The target was thioredoxin reductase from Gammaproteobacteria, possibly just one domain of it, and the starting design was a 69-residue minibinder.

Target sequence: MRPERRNAVKLLILFDIGGSMDAHVKVCEELFSACKTEFKHLEYFYFHNFIYESVWKNNFRRMSERTATLDVLHKYGADYKVVFVGDAAMAPYEVTQPGGSVEHWNEEAGYVWMQRFMEKYKKLIWINPYPKDTWGYTTSTGIIRELVEDRMYR

Starting design: SELRRLLAFLDRFRSRTRRERRAVRRSPNGSAREDRDLEAIDGFLTDLIAWLAVQDPGLADYYRRIRNQ

Here is the predicted structure of the unmutated complex.
Amino acid sequence: MRPERRNAVKLLILFDIGGSMDAHVKVCEELFSACKTEFKHLEYFYFHNFIYESVWKNNFRRMSERTATLDVLHKYGADYKVVFVGDAAMAPYEVTQPGGSVEHWNEEAGYVWMQRFMEKYKKLIWINPYPKDTWGYTTSTGIIRELVEDRMYR
Amino acid sequence: SELRRLLAFLDRFRSRTRRERRAVRRSPNGSAREDRDLEAIDGFLTDLIAWLAVQDPGLADYYRRIRNQ
Repeated sequence: MRPERRNAVKLLILFDIGGSMDAHVKVCEELFSACKTEFKHLEYFYFHNFIYESVWKNNFRRMSERTATLDVLHKYGADYKVVFVGDAAMAPYEVTQPGGSVEHWNEEAGYVWMQRFMEKYKKLIWINPYPKDTWGYTTSTGIIRELVEDRMYR
Repeated sequence: SELRRLLAFLDRFRSRTRRERRAVRRSPNGSAREDRDLEAIDGFLTDLIAWLAVQDPGLADYYRRIRNQ
């Protein structure tokens, strides 16, 4: 009988933390802190609005506590399942432009970072927890849906 | 299996979210904002559970059916 480790769950979750997502952050912290010792290949990080050069393990997002997004891409193999969680609602330049991040300067546009994730991980989705009939009101949601090949779900 | 354990863990949190939402909806002082937030959390957990369960076809049918109840 083969060892059970070959069937281990490998899950990477990236949470948008901003305004409307605060309730999700509290639940996610409670959920994943409670289960992280039991699920050794389950990991989570936070980002603000979109993905850039830095992610964080907590919602304070201090630069001294950042994890480089390149380190995340290096550390977690292509067999990980990746889930982005966020309302995908922001100014389009936050996705399309260097320097578009409202919180920290980003050297590369957010879409470049998303393309790197899409290129590496075959099982990747974006979960938008708000009703799908609201997605048409926001240009950035359409751009992000295209970036993730319409793998956005409610 | 590890997947089944994770799904059970996630489902316990979803059940707690649903109980908390019922309490908010019953309360005279229940917040519409809190109700919407709890609904969004339930939606997130439901979609995450469903997507993970597809990795085990026997579980995918089971969780799909109970999600729609």

The design laid two helices against the target. Along its first helix, L6, F9, L10 and F13 covered a mostly nonpolar patch that included the target's V9, L31, C35 and F39, while R5 and R16 formed salt bridges with the target's E38 and E30. Along its second, F44, W51 and L52 rested on the target's strands, around L11, V83, V85, I125 and I127, and E39 paired with the target's R154.

The structures here were all modeled, so every effect on binding is a prediction and not a measurement. Each step made one or more substitutions in the parent, meaning the best design up to that point, and was judged against it.

## Step 1: E39D + W51F

The binder's E39 held the salt bridge to the target's R154, and its W51 lay on the target's K81, V83, K123 and I125. The double substitution was predicted to bind better and became the parent.

D39 kept the salt bridge, F51 kept the tryptophan's partners, and the binder's L48 came into contact with the target's L11. A smaller ring may have let the helix settle closer to the strands, although the two substitutions cannot be credited separately.

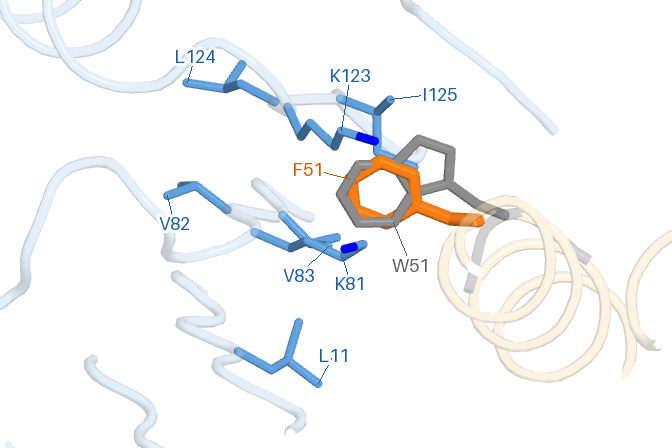
W51F beside the target's K81, V83, K123 and I125, with the old side chain in gray, the new one in orange and target residues in blue. Here and below, any dashes link polar atoms that lie close in one sampled model; some don't hold up in repeat predictions, and the text doesn't count them.

## Step 2: F51L

The binder's F51 spanned the target's V83 and I125 and the lysines K81 and K123. With leucine in its place, the design was a far poorer predicted binder, and the parent stayed.

The variant could not be placed on the target with confidence. Leucine is also hydrophobic, but it probably lacked the broad, flat face that let either aromatic ring cover both the strand residues and the aliphatic stems of the lysines.

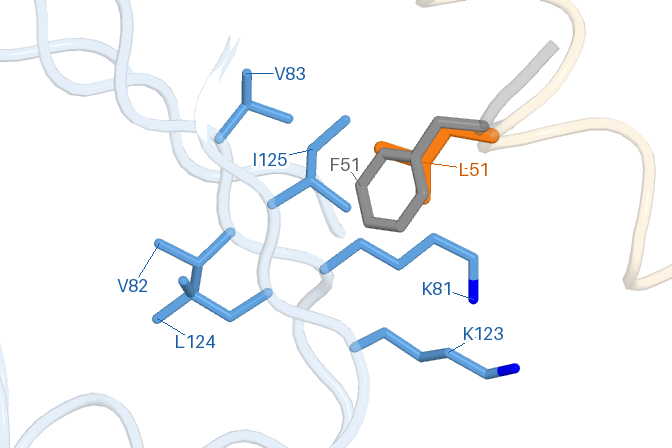
F51L with the target's K81, V83, K123 and I125.

## Step 3: S1A + L3R + R16V

On the binder, S1 only grazed the target's N7, L3 sat against the target's V9, and R16 paired with the target's E30. Changing all three was computed to be strongly unfavorable, so none was kept.

No reliable binding mode emerged. Putting a charge beside the target's V9 and removing a salt bridge were both plausible costs, but this variant could not distinguish them.

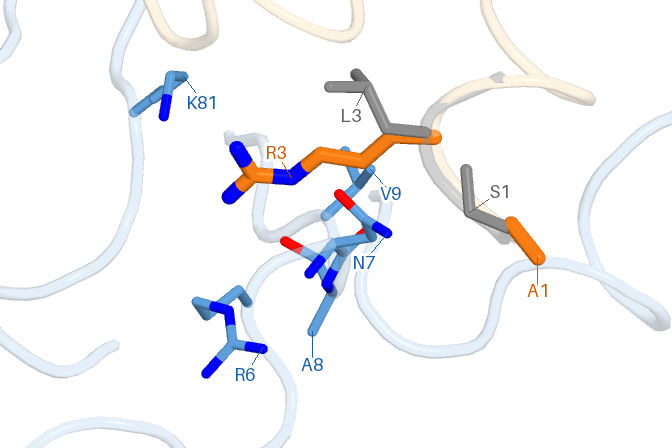
L3R and S1A near the target's N7, A8 and V9, with the variant superimposed on the parent's pose.

## Step 4: D47V

The binder's D47 lay against the target's I127, Y153 and R154. Valine there gave a predicted gain and was carried forward.

V47 touched the same residues. Despite the neighboring arginine, the aspartate had shown no salt bridge, so it was probably paying to shed water against a largely nonpolar surface. Valine could fill that space without the penalty.

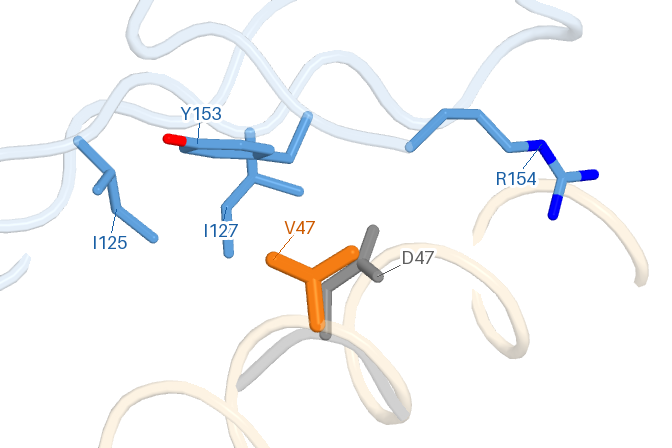
D47V with the target's I125, I127, Y153 and R154.

## Step 5: D37M + Q55L

The binder's D37 touched the target's A23, while its Q55 rested on the target's K81 and hydrogen-bonded to it. Together the substitutions were expected to hurt, and the parent was retained.

M37 still met A23, but L55 lost the hydrogen bond and only brushed the target's K81 and K123. That lost polar contact was the more visible explanation, though neither substitution was tried alone.

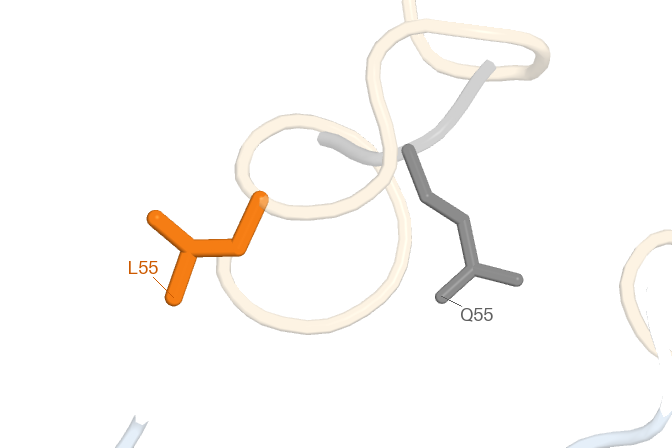
Q55L, with the parent superimposed on the new pose and no target residue near enough to be drawn.

## Step 6: F9Y

In the parent, the binder's F9 leaned on C35 in the target's helix. Adding a hydroxyl made a better predicted binder, which took over as the parent.

Y9 reached the target's L31 as well as C35. Meanwhile, the binder's I41 slipped off the target's A23, and its F44 off the target's H24. Fuller coverage of the helix may have helped, but no hydrogen bond from the hydroxyl appeared in this model, and the contacts explained the gain only in part.

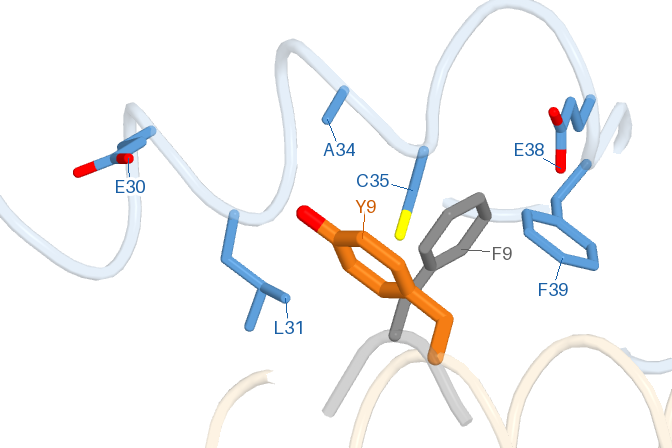
F9Y with the target's L31, A34, C35 and E38.

## Step 7: L52F

The binder's L52 touched the target's L11, and its backbone hydrogen-bonded to the target's K81. Phenylalanine left predicted binding about the same and was not adopted.

The ring reached the target's V9, L11 and K81, and there was some reshuffling elsewhere. The binder's Y9, for instance, traded the target's L31 for F39 and a hydrogen bond to E38, while the binder's L3 and R5 lost contacts. Gains and losses seem to have canceled.

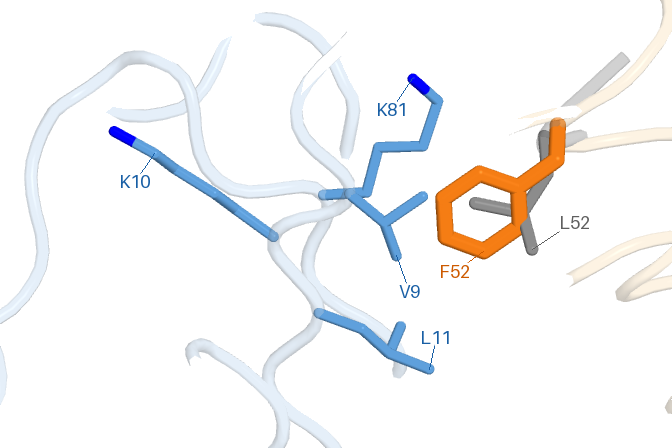
L52F with the target's V9, L11 and K81.

## Step 8: D37L + A50E + D56S

The binder's D37 sat on the target's A23, its A50 had no consistent partner, and its D56 lay in a loop just within reach of the target's N7. This combination was computed to be favorable, and all three substitutions passed into the next parent.

L37 covered the target's H24 as well as A23, whereas E50 and S56 added no contacts. The binder's Y9 gained a hydrogen bond to the backbone of the target's L31, its L3 and L6 reached the target's N7 and L42 respectively, and its F44 left the target's F15. Leucine plausibly suited the surface at A23 better than aspartate, but it was not isolated, and methionine there had been part of a predicted loss.

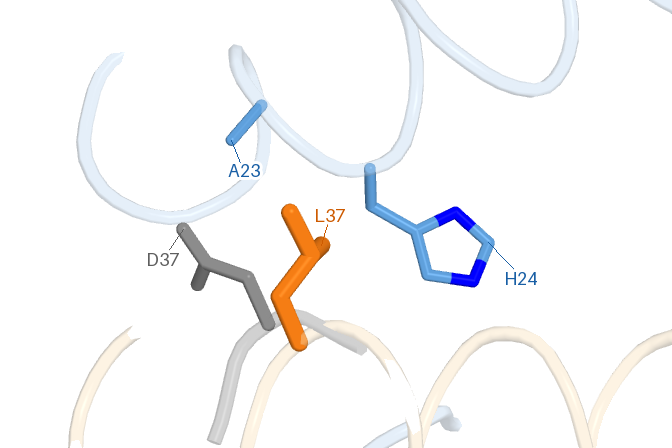
D37L with the target's A23 and H24.

## Step 9: F44R + L52F

The binder's F44 was nested between the target's helix and strands, among H24, C28, F32, V85 and I127, and its L52 touched the target's L11. The variant was predicted to bind much worse and was dropped.

Its position on the target was uncertain. Since L52F alone had been neutral in the previous parent, suspicion fell on F44R, which would have buried a charge in a mostly hydrophobic pocket.

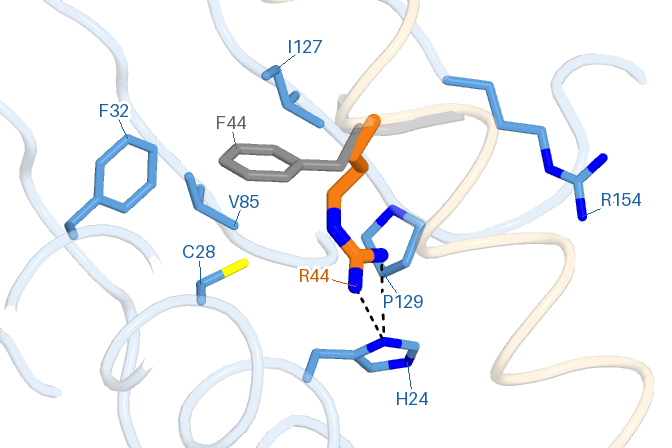
F44R with the target's H24, C28, F32, V85 and I127.

## Step 10: L6H + L10I + L48Y

Three binder leucines changed: L6 had touched the target's V9, F39 and L42, L10 the target's L31, and L48 the target's L11 and F32. The result was a large predicted loss, leaving the parent in place.

H6 kept F39 but exchanged V9 and L42 for the target's C35. I10 held on to L31, and Y48 added the target's I13 to the leucine's partners. The binder's E2, L3 and Y9 all lost hydrogen bonds to the target's backbone, which suggested that the first helix had been unseated. A polar histidine or a bulky tyrosine could have done that, and the blame could not be assigned.

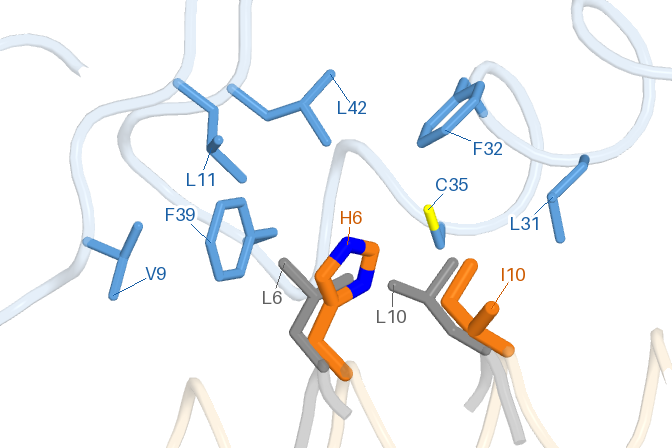
L6H and L10I with the target's V9, L31, C35, F39 and L42.

## Step 11: L6I + L10M + F51L

The binder's L6 and L10 covered the target's V9, L31, F39 and L42. Its F51 lay on the target's K81, V83, K123 and I125, with a backbone hydrogen bond to K81. These substitutions were expected to hurt badly and were discarded.

The model gave no dependable pose. F51L alone had done the same in step 2, so little could be learned about the other two substitutions.

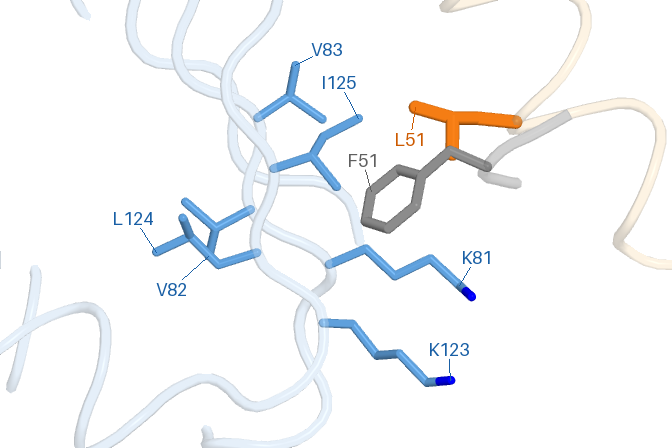
F51L, one of the three substitutions, with the target's K81, V83, K123 and I125.

## Step 12: F13M

The binder's F13 rested on V27 and L31 of the target's helix. Methionine made a poorer predicted binder, so phenylalanine stayed.

M13 kept both partners and also touched the target's E30, so the list of contacts did not account for the loss. A rigid ring may simply have covered this patch better than a flexible chain.

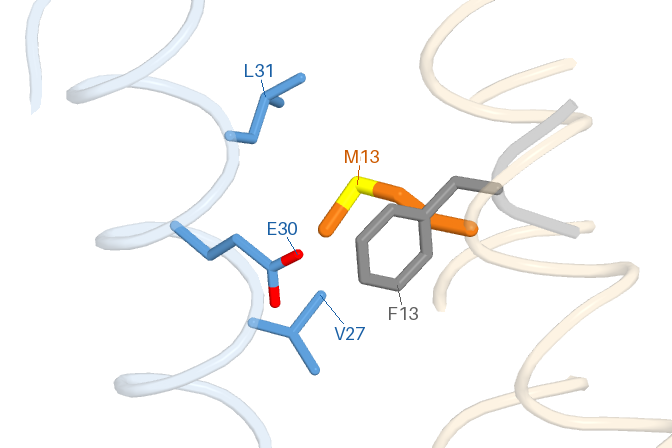
F13M with the target's V27, E30 and L31.

## Step 13: F51L

This substitution was now made alone in the current parent, where the binder's F51 still lay across the target's K81, V83, K123 and I125. It was computed to be strongly unfavorable and was rejected.

Again the complex could not be modeled with confidence. The substitutions accumulated since step 2 had apparently not relieved the need for an aromatic ring here.

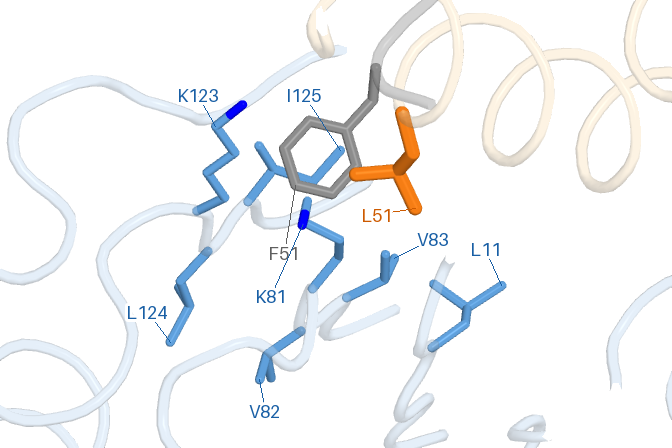
F51L in the later parent, with the target's L11, K81, V83, K123 and I125.

## Step 14: L6M

The binder's L6 sat among the target's V9, F39 and L42. Methionine was predicted to make little difference, and the parent kept its leucine.

M6 held V9 and F39 but lost L42, while the binder's R5 regained its salt bridge with the target's E38. The site seemed to accept another nonpolar side chain of similar size.

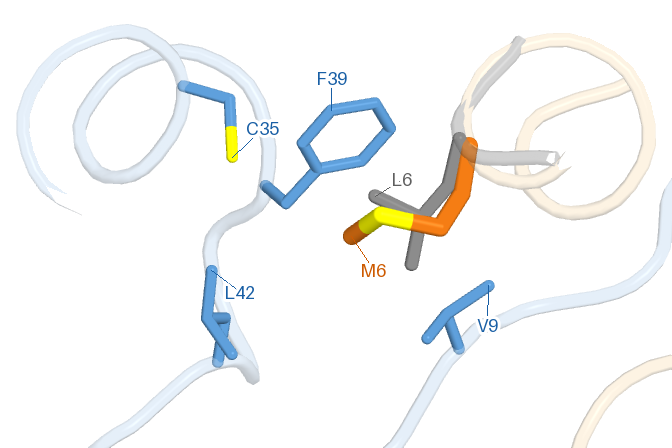
L6M with the target's V9, C35, F39 and L42.

## Step 15: L48N

The binder's L48 lay against the target's L11 and F32. With asparagine there, the design was predicted to bind far worse, and it went no further.

No convincing pose was found. Asparagine is close to leucine in size, so polarity was the likely problem: those two target side chains offered an amide no hydrogen bonds to replace the ones it made with water.

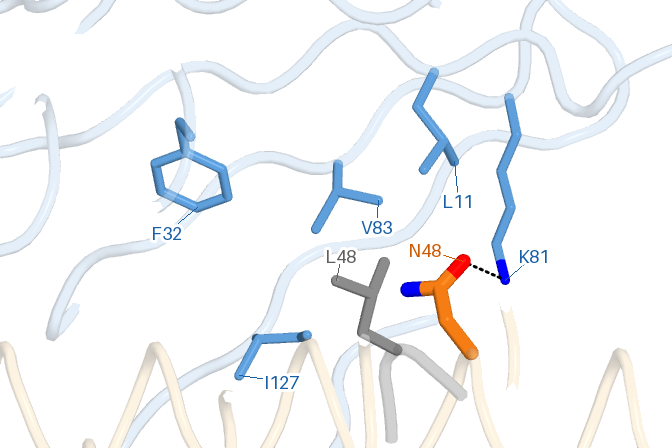
L48N with the target's L11, F32, V83 and I127.

## Step 16: L52Y

The binder's L52 was in contact with the target's L11. Tyrosine brought a large predicted loss and was not kept.

The variant had no well-defined placement. Phenylalanine had been tolerated in an earlier parent, so the ring itself was probably not at fault. More likely, the hydroxyl lacked room or a partner.

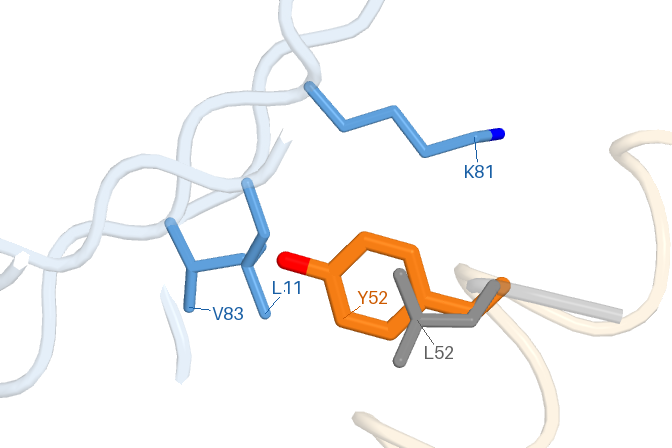
L52Y near the target's L11, K81 and V83, with the variant superimposed on the parent's pose.

## The final design

The best design was the one from step 8, carrying F9Y + D37L + E39D + D47V + A50E + W51F + D56S. It was a far better predicted binder than the start, and its interface was modeled with confidence.

Final design: SELRRLLAYLDRFRSRTRRERRAVRRSPNGSAREDRLLDAIDGFLTVLIEFLAVQSPGLADYYRRIRNQ

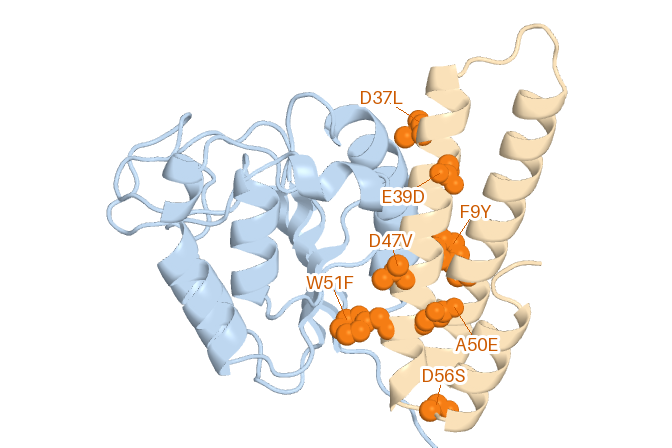
The final complex, with the target in pale blue, the binder in pale orange and the side chains that differ from the start as orange spheres.

## What this target wants

The predictions favored a largely hydrophobic face built from two helices. On the binder's second helix, that meant an aromatic ring at 51 over the target's V83 and I125, leucine at 48 against the target's L11 and F32, and, on less direct evidence, phenylalanine at 44 in the pocket between helix and strands. Valine was preferred to aspartate at 47, and 52 accepted leucine or phenylalanine.

On the binder's first helix, the models favored tyrosine at 9 and phenylalanine at 13 along the target's helix, with leucine or methionine at 6. Around the rim, the best design had leucine at 37, an aspartate at 39 paired with the target's R154, and a hydrogen-bonding glutamine at 55, though none of these was tested alone.

The clearest things to avoid, according to the predictions, were leucine at 51, asparagine at 48, tyrosine at 52 and probably a charge at 44. Touching more target residues was not enough on its own: what seemed to count was a side chain whose shape and polarity matched the surface beneath it.